Biochemist: The target is an acylphosphatase from an uncultured Agrobacterium species.

Target sequence: MIILGSLDTASFLPWINRHAAKLGLRQTIHHADQTRIDLILTGPLELIDAMEMGCSLGPISAWVDDIQRVEAVNESV

Starting minibinder: SLAKYMAQLAVIRKEYDAFRLKMQKTFDALVDEYAALKGKGSSIADVLRKLAKLGKYVLRELKKIVKKKKKVQKPFWKEAKKIYGVDYSKINQ

Structure prediction before any mutation:
Amino acid sequence: MIILGSLDTASFLPWINRHAAKLGLRQTIHHADQTRIDLILTGPLELIDAMEMGCSLGPISAWVDDIQRVEAVNESV
Amino acid sequence: SLAKYMAQLAVIRKEYDAFRLKMQKTFDALVDEYAALKGKGSSIADVLRKLAKLGKYVLRELKKIVKKKKKVQKPFWKEAKKIYGVDYSKINQ
Repeated sequence: MIILGSLDTASFLPWINRHAAKLGLRQTIHHADQTRIDLILTGPLELIDAMEMGCSLGPISAWVDDIQRVEAVNESV
Repeated sequence: SLAKYMAQLAVIRKEYDAFRLKMQKTFDALVDEYAALKGKGSSIADVLRKLAKLGKYVLRELKKIVKKKKKVQKPFWKEAKKIYGVDYSKINQ
């Protein structure tokens, strides 16, 4: 998943960690800067969909222009 | 021109922030409900359905607001290019 916009990584990265944990998703942040966050989510598709919607909202300090889903979804036990 | 652009963006940013604050409350409540139900081993089917419905609505409405932002940005960039060219013409006079 790629998040694009005017991002505040200082607040967005902890936000991602909290919400992924509550939804029971594993997450890996490969890249994060003021305009882009590259994120891999692993877990049930319904929860990945919810996380994508949540990232579209983000913390109030961010402005998200687009989210692109480019990661392959792996099976989970 | 710049002041006009910034004023237009401020109006759109207000709408964006107000919508997000409202939706974040609902989203966070559903996420907390999911976590609580999962921890107890209770059924999560209803909360997942609510999350899916919220997700459709949020993504649709955010797209509308982002489209409004683009409508303001495109004329501003065209005007900035025009002003830059006009400035060179005035200097050459």

Structural biologist: All structures and effects of substitutions here are computed predictions, not measurements.

Biochemist: What happens with Q24E and F27H, in the binder's first helix?

Structural biologist: The modelled interface deteriorates sharply. Originally, binder Phe27 lies against target Trp15, His19, Met53 and Gly54, while binder Gln24 hydrogen-bonds to the target's Gly58 backbone. The mutant cannot be placed reliably. Added polarity may suit this largely nonpolar patch poorly.

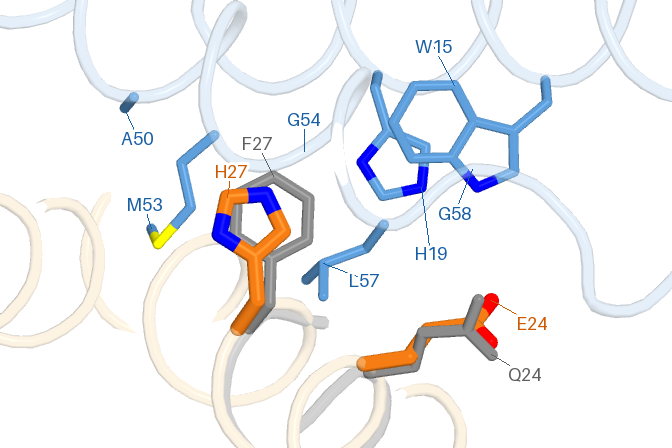
Q24E and F27H are shown near target Trp15, His19 and Met53, with old side chains gray, new ones orange and target residues blue. Here and below, any dashes link polar atoms that lie close in one sampled model; the description keeps to bonds found in a majority of the models.

Biochemist: Back on the starting design, what about Y34I, with G55M in the second helix?

Structural biologist: The interface deteriorates in the model. Binder Tyr34 covers target Leu23 and Leu47, which the shorter isoleucine hardly reaches. Binder Met55 adds packing against target Asp49 and Met53, but either substitution could be responsible.

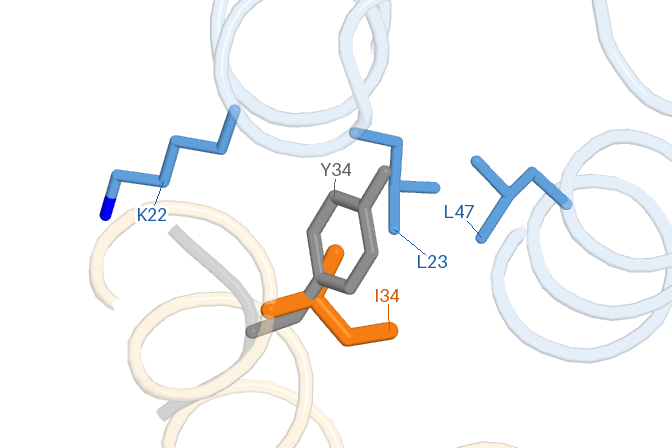
Y34I is shown with target Lys22, Leu23 and Leu47.

Biochemist: And Q24M with L62I?

Structural biologist: The modelled interface is essentially unchanged, so neither is kept. Binder Met24 trades the backbone hydrogen bond for packing on target Trp15 and Gly58, while Ile62, in the binder's second helix, loses leucine's contact with target Ser56. These effects may be small or may cancel.

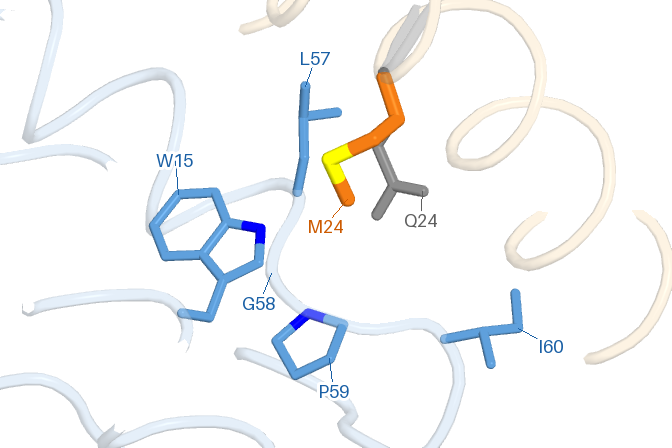
Q24M is shown with target Trp15, Leu57 and Gly58.

Biochemist: How do D28F and K38R fare, both in the first helix?

Structural biologist: The modelled interface improves greatly, and this mutant becomes the current lead. Binder Asp28 hydrogen-bonds to target His19, whereas phenylalanine packs against both that ring and target Trp15. An aromatic face plausibly suits these rings better than a carboxylate, which is costly to strip of water. Binder Arg38 only grazes target residues 21 to 24, so Phe28 is the likelier contributor, though its effect is not isolated.

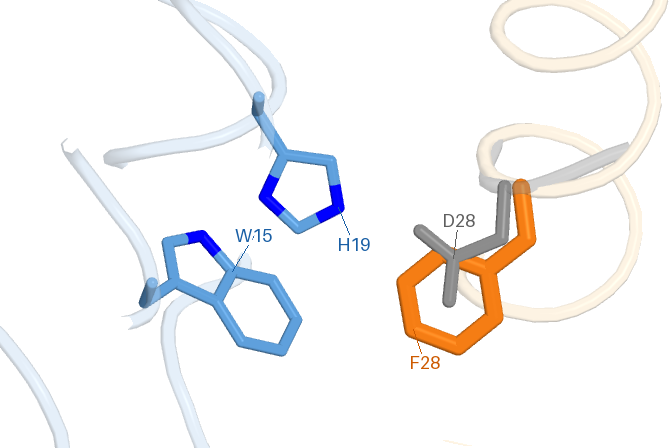
D28F is shown with target Trp15 and His19.

Biochemist: Building on that, what do L21I and L51Y do?

Structural biologist: They make the modelled interface deteriorate badly. Binder position 21 still touches target Ile60. In the second helix, binder Tyr51 retains leucine's contact with target Ala50 and also reaches target Leu23. The ring may be too bulky, but the contacts offer no clear explanation.

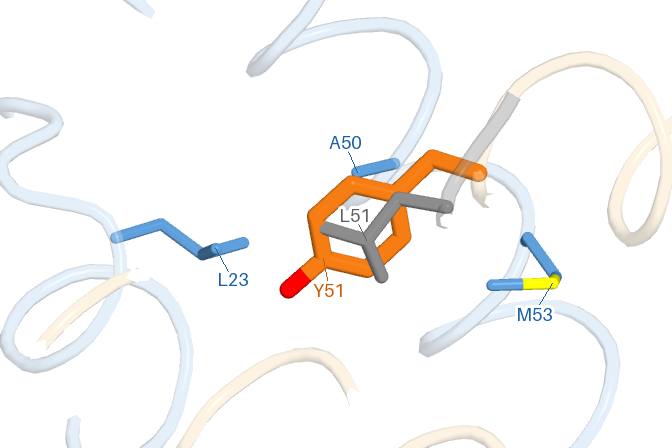
L51Y is shown with target Leu23, Ala50 and Met53.

Biochemist: What about Q24Y with L62A?

Structural biologist: The predicted deterioration is large. Binder Tyr24 adds a hydrogen bond to the target's Ile60 backbone, but shortening binder Leu62 removes its packing on target Ser56 and Leu57. Contacts with target Ala62 and Trp63 are also lost elsewhere. Since Ile62 loses contact without evident harm, alanine's smaller size or tyrosine's bulk may matter more.

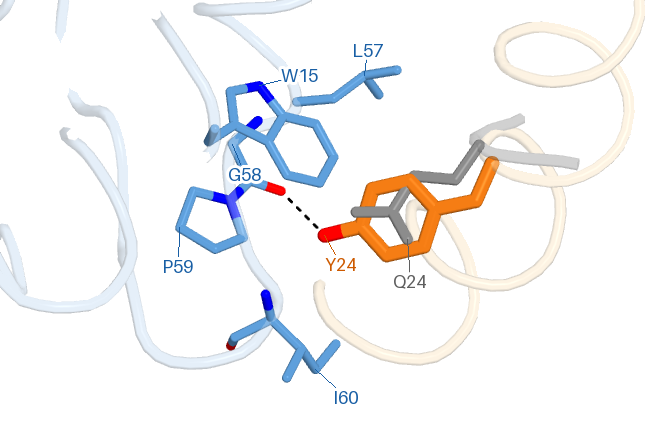
Q24Y is shown with target Trp15, Gly58 and Ile60.

Biochemist: And L48M with L51E, in the second helix?

Structural biologist: The modelled interface deteriorates severely. Binder Met48 packs on target Glu46 and Leu47, where leucine makes little contact. Binder Glu51 still meets target Ala50, but a charge against that methyl group is probably unfavorable.

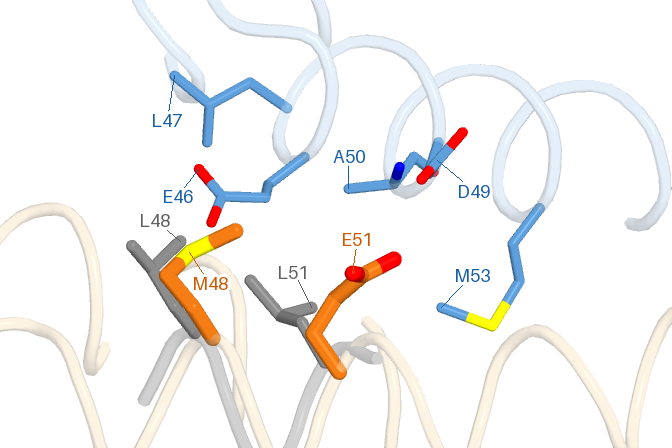
L48M and L51E are shown with target Glu46, Leu47 and Ala50.

Biochemist: What comes of R13F and K70R, one in each helix?

Structural biologist: Here the modelled interface deteriorates. Binder Arg13 rests on target Trp63 and hydrogen-bonds to the backbone of target Ile60 and Ala62. Phenylalanine keeps only the packing. A new bond from binder Arg70 to the target's Asp65 backbone apparently does not compensate.

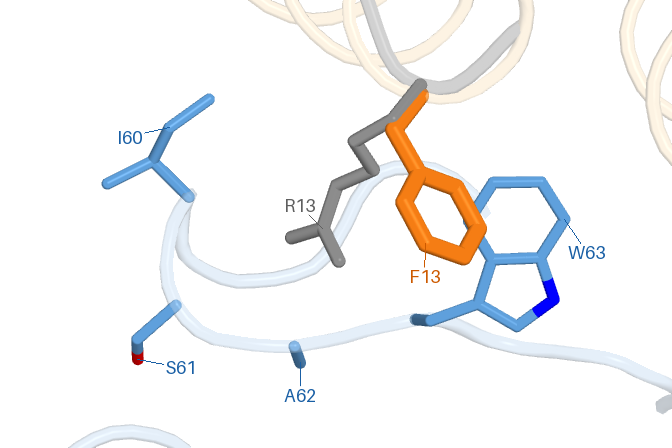
R13F is shown with target Ile60, Ala62 and Trp63.

Biochemist: Suppose the substitutions are Y16F and F27Y?

Structural biologist: The modelled interface deteriorates steeply. Without its hydroxyl, binder residue 16, in the first helix, stays on target Trp63 but cannot bond to the target's Val64 backbone. Binder Tyr27 keeps phenylalanine's partners while bringing a hydroxyl into mostly nonpolar surroundings. Either change could be costly.

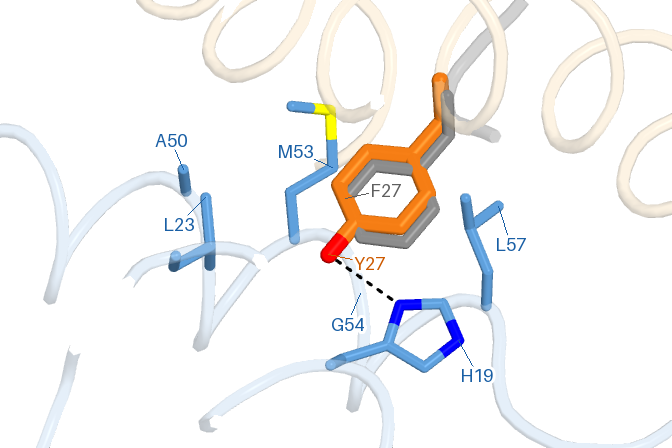
F27Y is shown with target His19, Met53, Gly54 and Leu57.

Biochemist: What about Q24R with K69R?

Structural biologist: The modelled interface improves, and both join Phe28 and Arg38 in the current lead. Binder Arg24 lies on target Trp15, giving up glutamine's contacts with target Leu57 and Gly58. In the second helix, binder Arg69 preserves lysine's packing on target Trp63 and salt bridge to target Asp65. Arginine's flat, charged end may suit the tryptophan rings, although no added contact explains the gain.

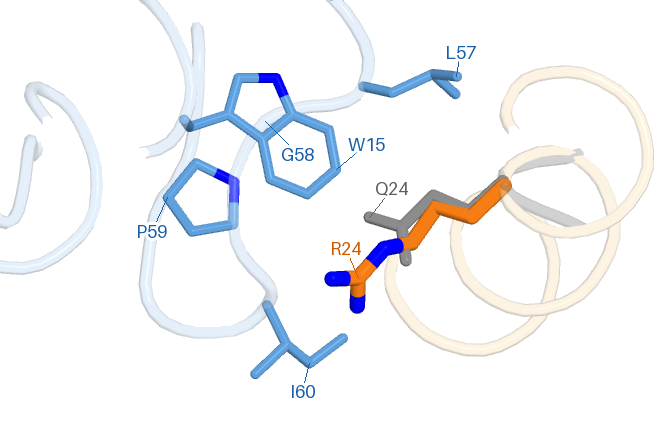
Q24R is shown with target Trp15, Leu57 and Gly58.

Biochemist: From there, how does R13A with F27L compare?

Structural biologist: It brings a large deterioration in the modelled interface. Binder Ala13 loses arginine's hydrogen bonds and scarcely reaches target Trp63. Binder Leu27 holds target His19 and Leu57 but loses Met53 and Gly54. Both smaller side chains probably leave useful surface uncovered.

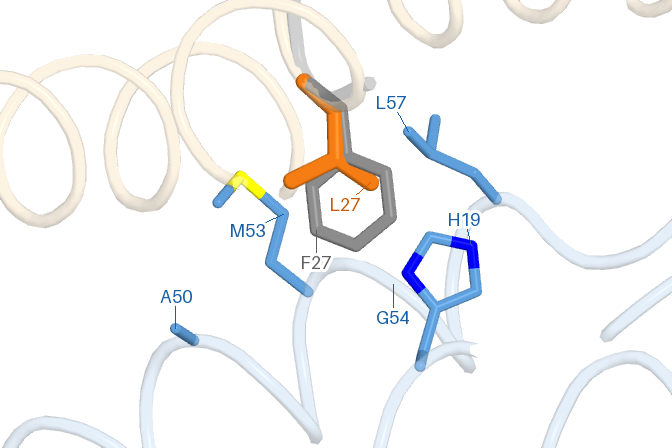
F27L is shown with target His19, Met53, Gly54 and Leu57.

Biochemist: And V58R with L59I, in the second helix?

Structural biologist: The modelled interface deteriorates heavily. Binder Val58 sits against target Met53 and Leu57. Arginine adds a hydrogen bond to target Ser56, but presumably pays for bringing charge onto that hydrophobic patch. Binder Ile59 loses only glancing contacts.

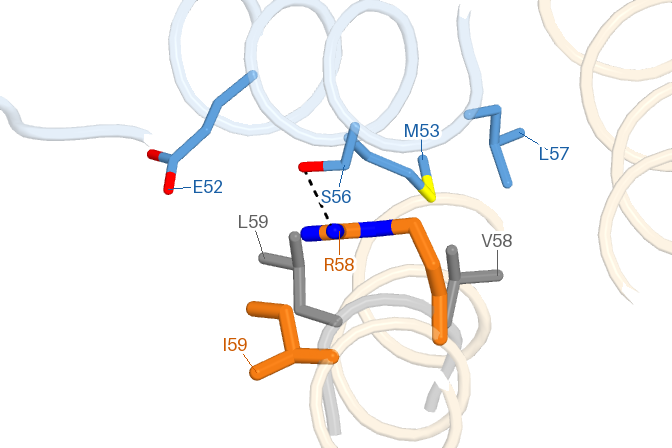
V58R and L59I are shown with target Met53, Ser56 and Leu57.

Biochemist: What do R13H and F28Y give?

Structural biologist: A sharp deterioration of the modelled interface. Binder His13 keeps target Trp63 but loses the backbone bonds. Binder Tyr28 adds a hydrogen bond to target Trp15, yet binder Asp17, Arg20 and Leu21 all stop packing on target Ile60. The first helix may sit differently against that loop.

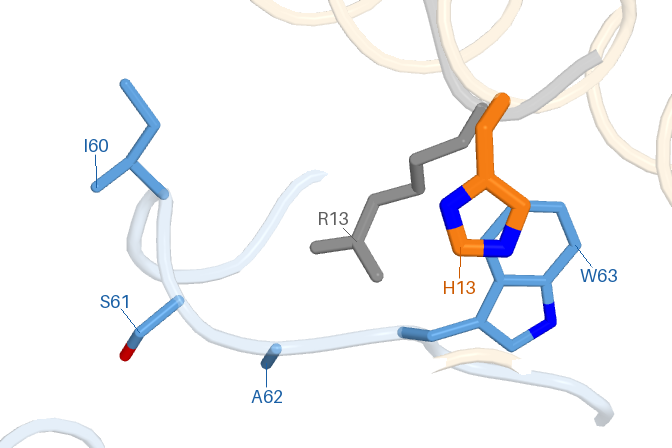
R13H is shown with target Ile60, Ala62 and Trp63.

Biochemist: How about R13V with V66I?

Structural biologist: With those, the modelled interface deteriorates. Binder Val13 cannot make arginine's bonds and only brushes target Trp63. In the second helix, binder Val66 touches target Trp63 and Asp65, whereas isoleucine retains only the aspartate. Both substitutions may loosen the hold on the tryptophan.

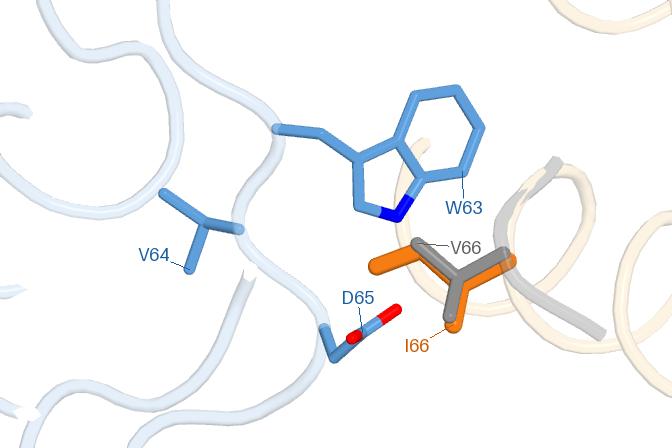
V66I is shown with target Trp63, Val64 and Asp65.

Biochemist: And R13H paired with D17E?

Structural biologist: The modelled interface deteriorates. Binder His13 again lacks the backbone bonds, and binder Glu17, a helical turn away, loses aspartate's contact with target Ile60. The decline is smaller than with R13H and F28Y, suggesting that the accompanying substitution matters too.

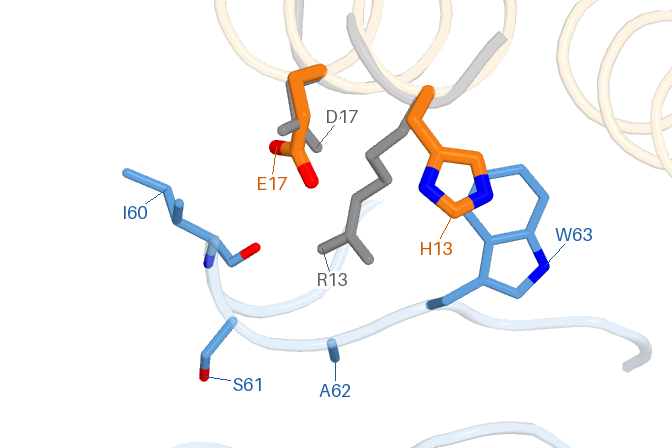
R13H and D17E are shown with target Ile60, Ala62 and Trp63.

Biochemist: What if D17E comes with I65R, in the second helix?

Structural biologist: Then the modelled interface deteriorates greatly. Binder Glu17 again misses target Ile60, and binder Arg65 loses isoleucine's faint contact with target Trp63. The damage may be indirect, since binder Arg13 loses its backbone bonds and binder Arg24 leaves target Trp15.

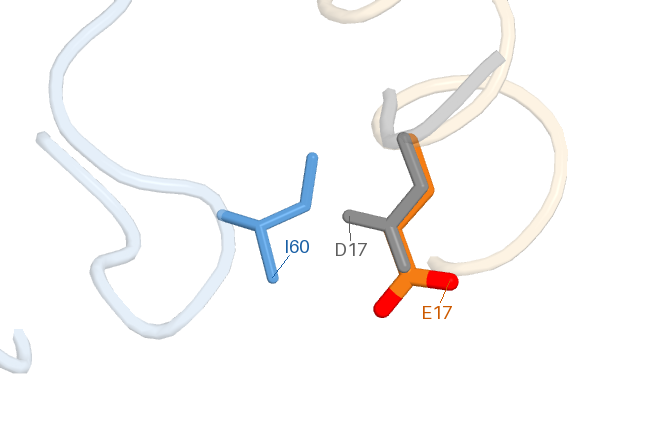
D17E is shown with target Ile60.

Biochemist: What happens with V31M and V66M?

Structural biologist: The interface deteriorates severely in the model. In the first helix, binder Met31 keeps valine's contacts with target Lys22 and Leu23 and extends to target His19, which binder Phe28 no longer touches. Binder Met66 keeps valine's partners, while binder Leu51 and Leu62 lose some packing. The longer side chains may displace their neighbors.

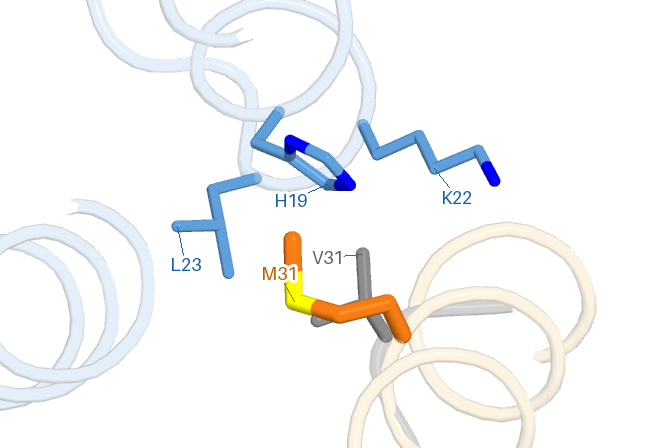
V31M is shown with target His19, Lys22 and Leu23.

Biochemist: And L21K with Y34L?

Structural biologist: The modelled interface holds about level, and the current lead stays. Binder Lys21 loses leucine's contact with target Ile60, and binder Leu34 only skims target Lys22 and Leu47. Full packing at these positions seems dispensable. That hints that the Y34I and G55M decline involves methionine or isoleucine's branched shape, beyond simply losing the ring.

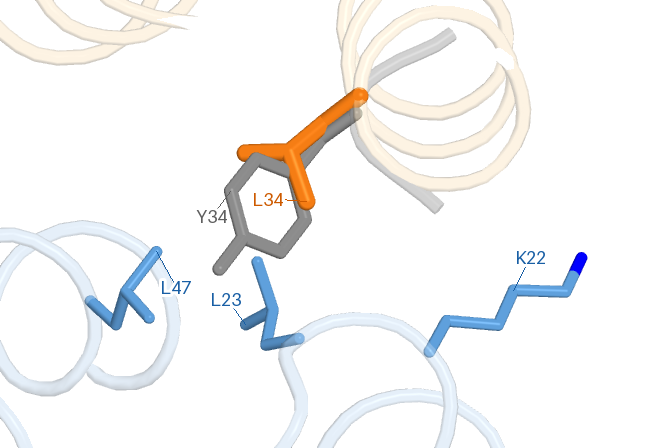
Y34L is shown with target Lys22, Leu23 and Leu47.

Biochemist: What about R13K with V66K?

Structural biologist: This mutant's modelled interface deteriorates. Binder Lys13 keeps the charge and the packing on target Trp63, but not arginine's backbone bonds. Binder Lys66 leaves that tryptophan and bonds to the target's Val64 backbone. Charge alone may be insufficient at position 13, though either substitution could contribute.

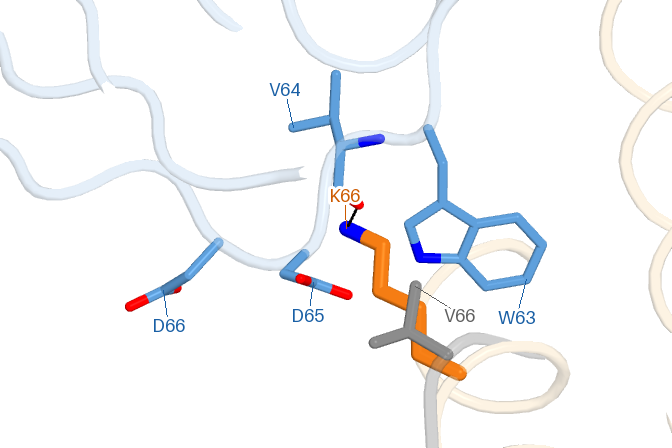
V66K is shown with target Trp63, Val64 and Asp65.

Biochemist: Which design is best overall?

Structural biologist: The one carrying Q24R, D28F, K38R and K69R. Its interface is confidently predicted and greatly improved over the start.

Final sequence: SLAKYMAQLAVIRKEYDAFRLKMRKTFFALVDEYAALRGKGSSIADVLRKLAKLGKYVLRELKKIVKKRKKVQKPFWKEAKKIYGVDYSKINQ

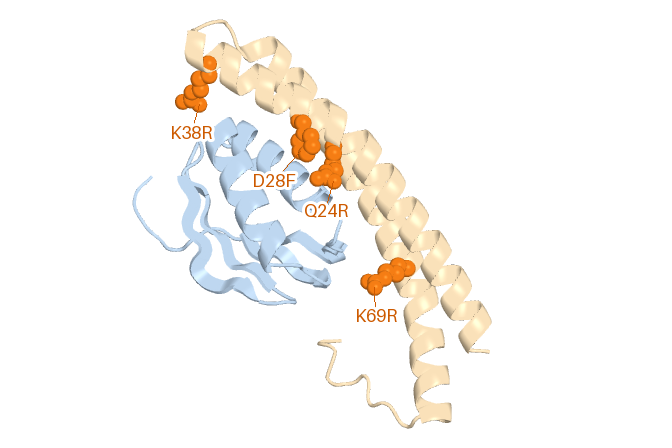
The final complex is shown with the target pale blue, the binder pale orange and the side chains changed by Q24R, D28F, K38R and K69R as orange spheres.

Biochemist: So what does this target want from a binder?

Structural biologist: The predictions favor a hydrophobic center spread across two binder helices. Binder Phe27 covers target His19, Met53, Gly54 and Leu57, while binder Phe28 and Arg24 meet target Trp15. Around them, the binder's Val31, Leu51, Leu54, Val58 and Leu62 supply moderately sized nonpolar side chains against the target's helices.

Beside that center, they favor hydrogen-bond donors facing exposed target backbone. Binder Arg13 and Arg20 engage the loop around target Ile60 and Ala62, and binder Tyr16 reaches target Val64. Every mutant replacing Arg13 fares worse, although each has another substitution. Binder Val66 and Arg69 cover target Trp63 and Asp65, and binder Asp32 pairs with target Lys22. Binder positions 21 and 34 appear more tolerant.

Because substitutions come in pairs, individual preferences remain inferences. Still, the predictions argue against charge at binder positions 51 and 58, a smaller or more polar residue at 27, extra bulk at 31, 51 and 66, and removing the donors at 13 and 16. They also warn against trusting a new contact by itself, since several mutants gain one while the modelled interface deteriorates.